# Side-chain changes in an antibody Fv modelled against toluene monooxygenase

The starting design was an antibody Fv, with a heavy chain (HC) and a light chain (LC), whose loops sat against strands and neighbouring loops of a bacterial toluene monooxygenase protein. Every structure here was computed, and every verdict on binding came from a prediction of interface quality, not a measurement.

Target sequence: MTAAAEPQLVPLNAIFAEDFVQILVPVMSNNTVAELGEAIAHHVEGRRVPKRDLPKVVFHDGKRLDPSITVAEAGIGPLDHIRVEYSDDSREI

Starting design: VH: EVQLVQSGAEVKKPGSSVKVSCKASGGTDPLYFISWVRQAPGQGLEWMGVILPIFGGTNYAQKFQGRVTITADESTSTAYMELSSLRSEDTAVYYCARGPMEVLAIHYWGQGTLVTVSS VL: NFMLTQPHSVSESPGKTVTISCTRSSGSFRIHLAQWYQQRPGSAPTTVIYENSIRRSGVPDRFSGSIDSSSNSASLTISGLKTEDEADYYCQSNDNPKLYLVFGGGTKLTVL

Numbering runs sequentially along each chain, and residues labelled HC or LC belong to the antibody.

The HC covered a hydrophobic patch on the target's strands. HC L31 lay against target P26, HC I54 against target L9, and HC F55 across target L9, P11 and P26. In CDR-H3, HC M101 met target L24 and P26, and HC V103 met target I23. Between them, HC E102 formed a backbone-to-backbone hydrogen bond with target L24 and also hydrogen-bonded to target H43, in a helix.

The LC faced the target's loops. LC R30 rested on target F20, LC L33 on target V21 and R48, and LC I54 on target R47, while LC E51 formed salt bridges with target R47 and R48.

Each candidate was compared with its parent sequence, meaning the best design up to that point.

## 1. HC F55→L

The first change put leucine in place of the CDR-H2 phenylalanine that spanned target L9, P11 and P26. The modelled interface deteriorated, and no reliable pose emerged. Leucine is hydrophobic but smaller and lacks a flat ring, so it probably covered the patch less well.

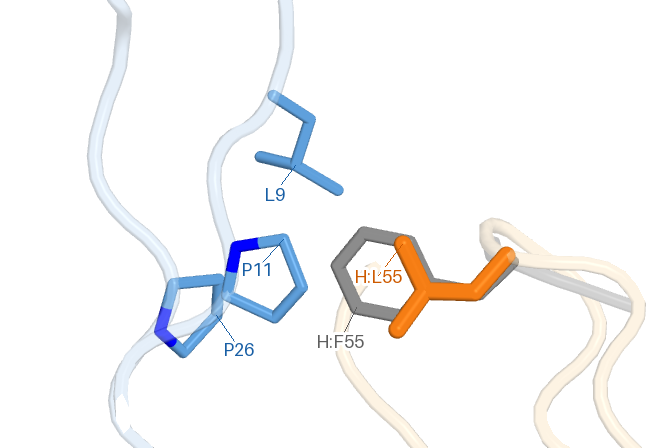
HC F55→L beside target L9, P11 and P26, with the old side chain gray, the new one orange and target residues blue. Here and below, any dashes link polar atoms that lie close in one sampled model; the text counts only contacts that most of the models share.

## 2. HC F55→V

The same ring, lying on target L9, P11 and P26, was next exchanged for valine. This was predicted to diminish binding. The antibody could not be placed with any certainty, but a short, branched side chain plausibly lacked the reach of phenylalanine.

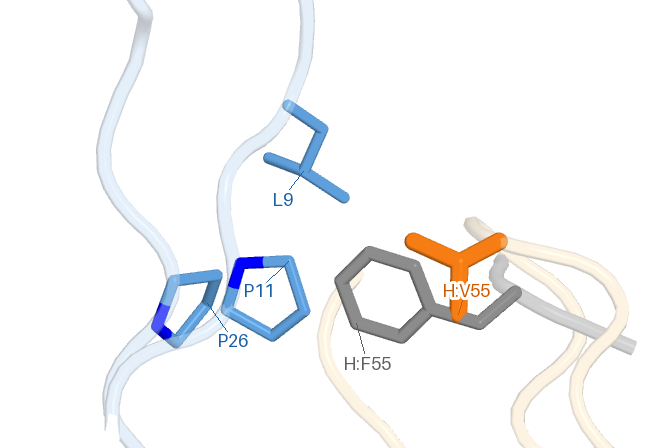
HC F55→V with target L9, P11 and P26.

## 3. HC G57→I

Isoleucine replaced a CDR-H2 glycine that had no consistent contact with the target. The modelled interaction got stronger, and this candidate became the parent sequence.

HC I57 made no lasting contact either, so the contacts did not explain the gain. Glycine allows unusual backbone freedom, and one possibility is that isoleucine steadied the loop carrying HC F55.

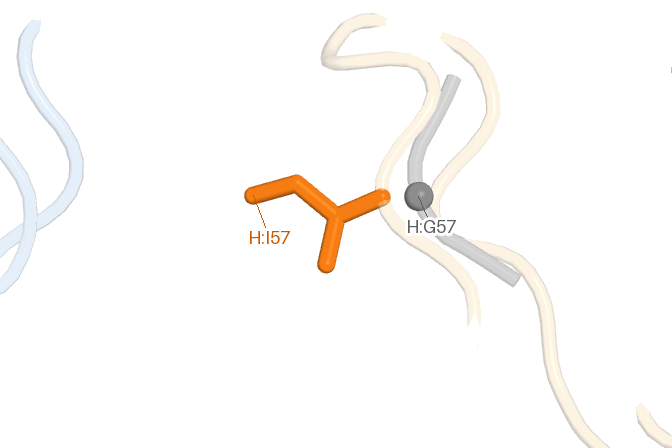
HC G57→I, with no target residue near enough to be drawn.

## 4. HC F55→I

In the new parent sequence, HC F55 still lay over target L9, P11 and P26, and it was changed to isoleucine. The result was a predicted loss. HC I55 held on to target L9 and P11 but not P26, suggesting that the ring had bridged a wider surface. Aromatic faces also tend to stack well against prolines.

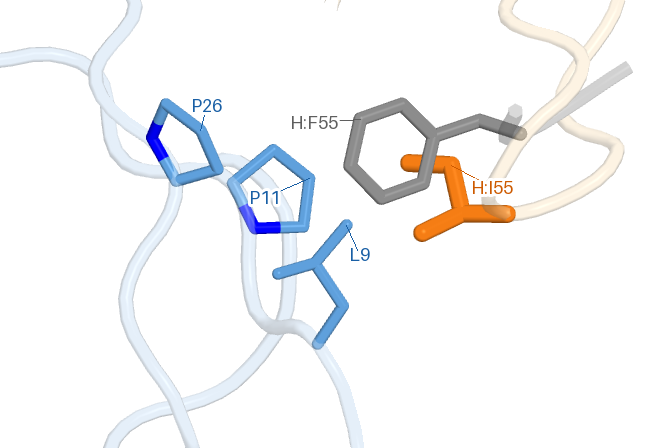
HC F55→I alongside target L9, P11 and P26.

## 5. LC L33→W

This candidate put tryptophan in CDR-L1, where leucine had been resting against target V21. The modelled interface deteriorated sharply. No dependable pose was left to inspect, though the likeliest reading is that the indole was too bulky for the space beside the target's loop.

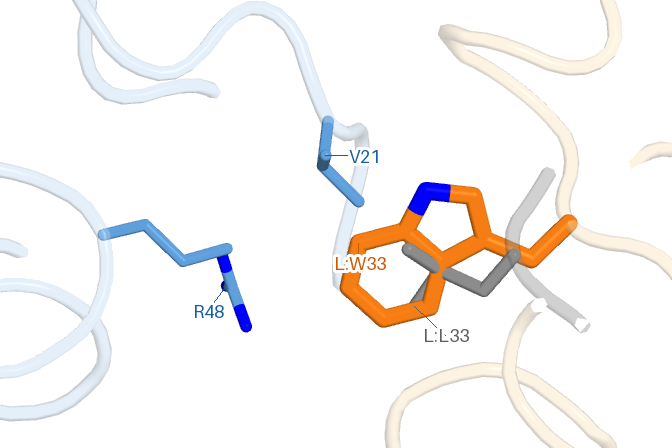
LC L33→W near target V21 and R48.

## 6. HC M101→Y

Tyrosine took the place of the CDR-H3 methionine, which touched target L24 in the parent sequence. The change was predicted to be severely damaging, and the arrangement of the complex became uncertain. Methionine can bend to fit a hydrophobic surface, whereas a rigid ring with a polar tip may have found no comfortable position.

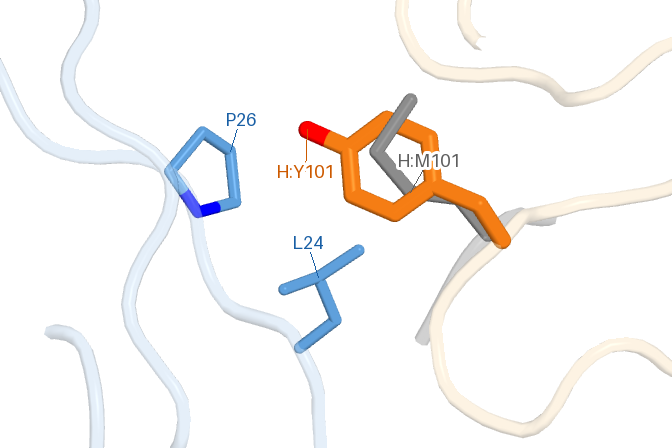
HC M101→Y with target L24 and P26.

## 7. HC F55→K

Here lysine was substituted for the phenylalanine covering target L9, P11 and P26. A large predicted loss followed, with no trustworthy pose. It exceeded the losses with uncharged replacements, probably because removing the ring was compounded by bringing a charge to a nonpolar surface.

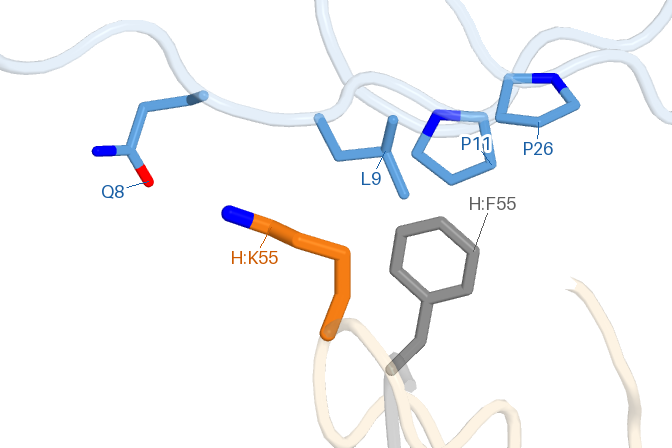
HC F55→K among target Q8, L9, P11 and P26.

## 8. HC L52→D

HC L52, in CDR-H2, only grazed target L24 before it was changed to aspartate. The modelled interaction became much weaker, and no convincing pose was found. So faint a contact hardly accounted for the drop. The carboxylate may have been poorly solvated near the hydrophobic patch, or the leucine may have supported the antibody's own loops.

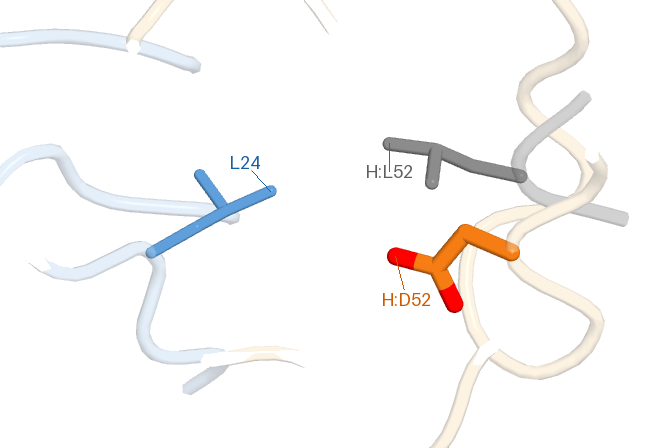
HC L52→D next to target L24.

## 9. HC M101→V

Valine was tried in place of the methionine that leaned on target L24. This was predicted to diminish binding, though less than tyrosine had.

HC V101 touched both target L24 and P26, so no missing contact explained the loss. Taken together, the valine and tyrosine candidates suggested that this site preferred a flexible, unbranched hydrophobic chain.

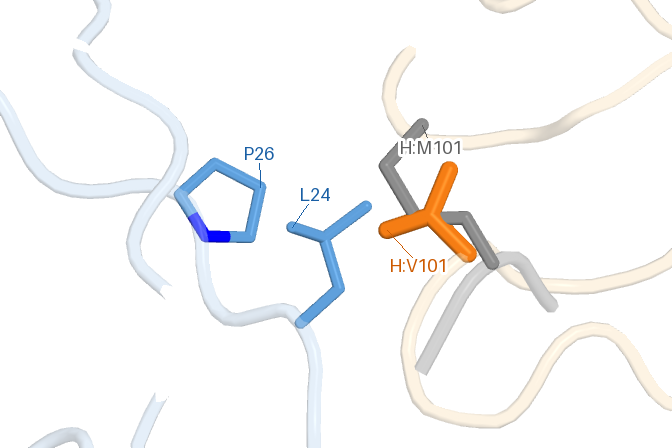
HC M101→V beside target L24 and P26.

## 10. LC R30→D

This change reversed the charge of a CDR-L1 residue that lay against target F20. It was predicted to be tolerated but brought no clear advantage, so the parent sequence was kept.

LC D30 merely brushed target F20 and V21, while LC I31 gained contact with target Q22 and LC P97 with target H81. Those additions may have offset the looser fit, and the sign of the charge seemed to matter little.

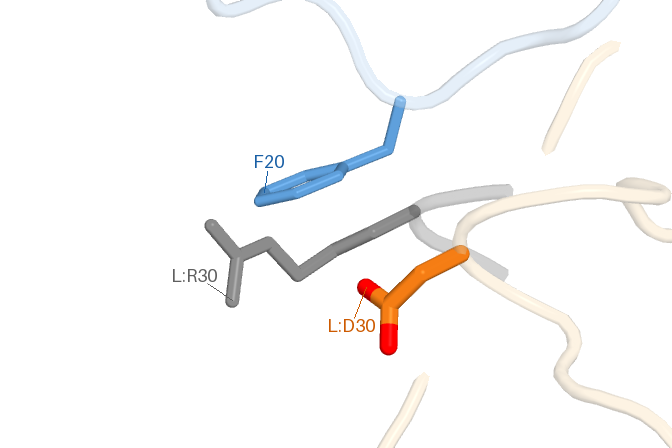
LC R30→D with target F20.

## 11. HC V103→T

Threonine replaced a CDR-H3 valine that, in the parent sequence, skimmed target V21, Q22 and I23. Predicted binding was essentially unchanged, and the change was not carried forward.

HC T103 stayed in glancing contact with target V21 and I23, while HC F55 traded target P26 for V10. Threonine is shaped much like valine, and such a loosely engaged position probably had room for a hydroxyl.

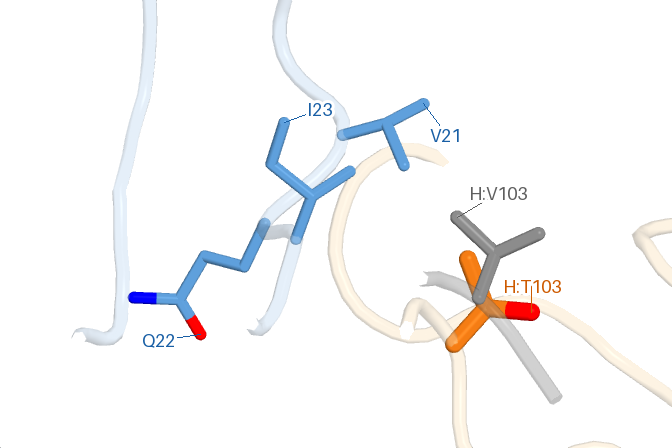
HC V103→T near target V21, Q22 and I23.

## 12. LC H32→N

Asparagine was introduced at a CDR-L1 histidine with no persistent target contact. The modelled interface improved greatly, and this candidate, which also carried HC G57→I, became the parent sequence.

LC N32 itself touched target Q22 only lightly. Its neighbour LC I31, however, gained a backbone-to-backbone hydrogen bond with that residue. The smaller side chain probably let CDR-L1 settle into a shape that could pair with the target's main chain, which would make the benefit largely indirect.

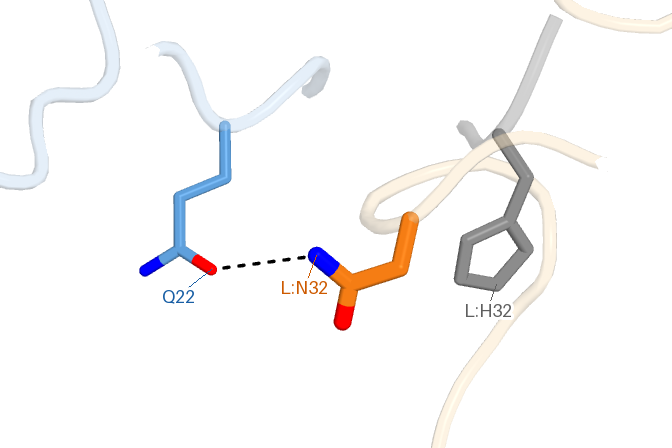
LC H32→N beside target Q22.

## 13. LC I31→R

The isoleucine whose backbone now bonded to target Q22 was changed to arginine. The modelled interaction was about as strong as before, and the parent sequence stayed.

LC R31 kept the hydrogen bond and reached target I15, while HC F55 picked up target V10. A main-chain bond can survive a very different side chain, which likely explained the tolerance, although the added contacts brought no evident benefit.

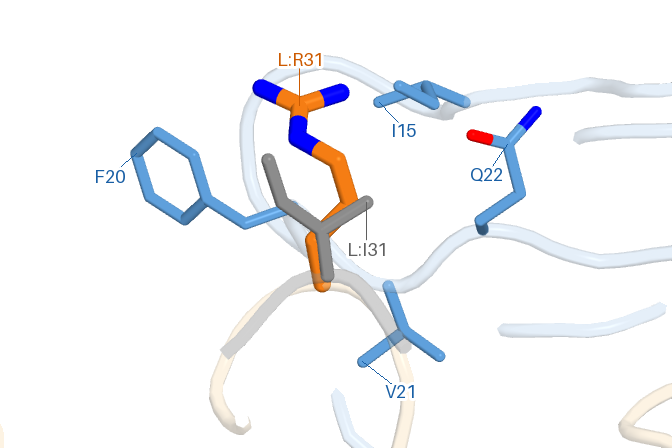
LC I31→R with target I15, F20, V21 and Q22.

## 14. HC F55→K

Lysine was tried at this position again, now in the parent sequence carrying LC N32, where HC F55 lay on target L9 and P11. It was predicted to be highly damaging.

This time there was a pose to examine. HC K55 still touched target L9 and P11, HC I54 gained contact with target L9, and HC E102 with target H43, while LC N96 lost its packing against target Q22. Lysine's carbon chain could apparently lie on the patch, but probably could neither match the ring's fit nor repay the cost of its charge.

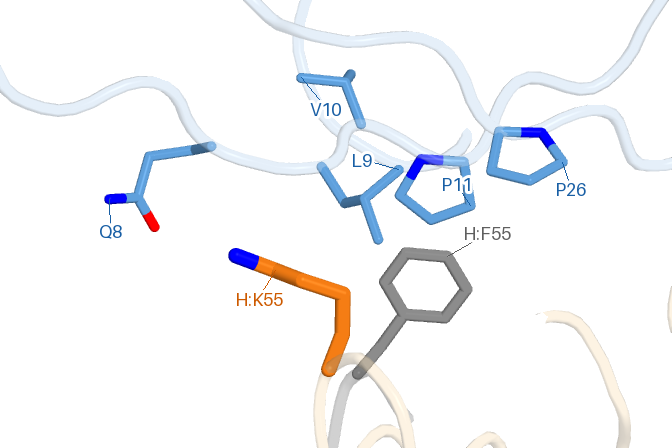
HC F55→K among target Q8, L9, V10, P11 and P26.

## 15. HC L31→F

Phenylalanine replaced the CDR-H1 leucine that sat against target P26. The change was predicted to boost binding and was kept.

HC F31 retained target P26 and extended to target L9. Around it, HC I54 gained contact with target L9, HC F55 with target V10, and HC M101 with target V25. The larger ring plausibly filled spare room and helped the HC loops seat together on the strands.

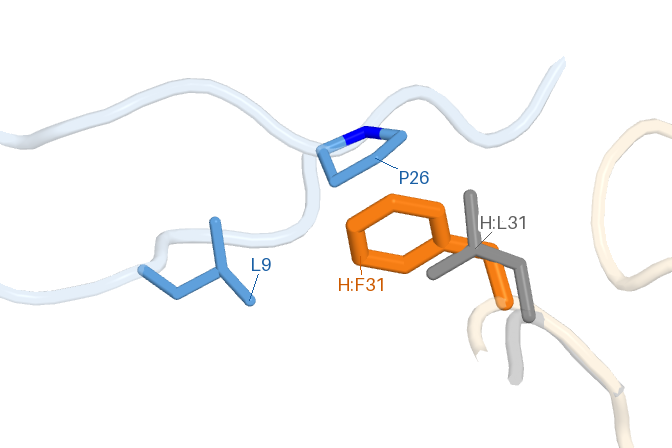
HC L31→F with target L9 and P26.

## The best design and what the predictions favored

The best design combined HC G57→I, LC H32→N and HC L31→F. It showed a large predicted gain over the start, and its interface was modelled with confidence.

Final design: VH: EVQLVQSGAEVKKPGSSVKVSCKASGGTDPFYFISWVRQAPGQGLEWMGVILPIFGITNYAQKFQGRVTITADESTSTAYMELSSLRSEDTAVYYCARGPMEVLAIHYWGQGTLVTVSS VL: NFMLTQPHSVSESPGKTVTISCTRSSGSFRINLAQWYQQRPGSAPTTVIYENSIRRSGVPDRFSGSIDSSSNSASLTISGLKTEDEADYYCQSNDNPKLYLVFGGGTKLTVL

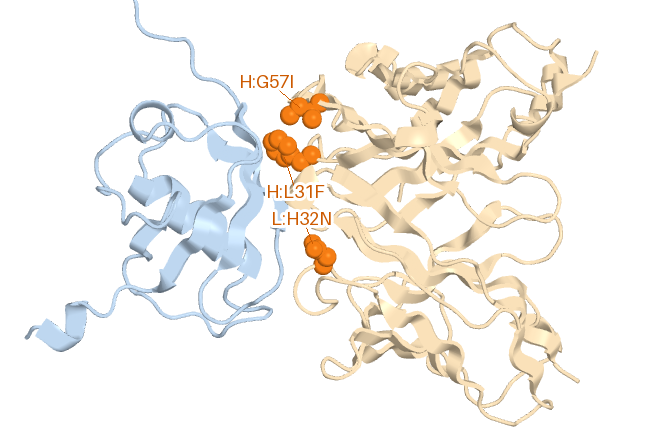
The whole final complex, with the target pale blue, the antibody pale orange and the side chains that differ from the start as orange spheres.

The predictions favored aromatic cover for the target's hydrophobic strands, with phenylalanine at HC 31 and HC 55 over the surface formed by target L9, V10, P11 and P26. They preferred flexible methionine at HC 101, against target L24, V25 and P26. Leucine at HC 52 and isoleucine at HC 57 also beat the alternatives tried, despite little or no direct contact.

The favored model paired backbones as well, HC E102 with target L24 and LC I31 with target Q22, the latter bond appearing with asparagine at LC 32. LC N96 and P97 added contacts around target Q22, and the acidic HC E102 and LC E51 formed salt bridges with target R47 and R48, respectively. These CDR-L3 and acidic positions were never varied, so their importance remained untested.

There was some freedom at LC 30, LC 31 and HC 103, each of which accepted the change tried. The predictions argued against smaller aliphatic residues at HC 55 and valine at HC 101. They argued most strongly against lysine at HC 55, aspartate at HC 52, and bulky rings at HC 101 or LC 33, where methionine and leucine appeared to fit better.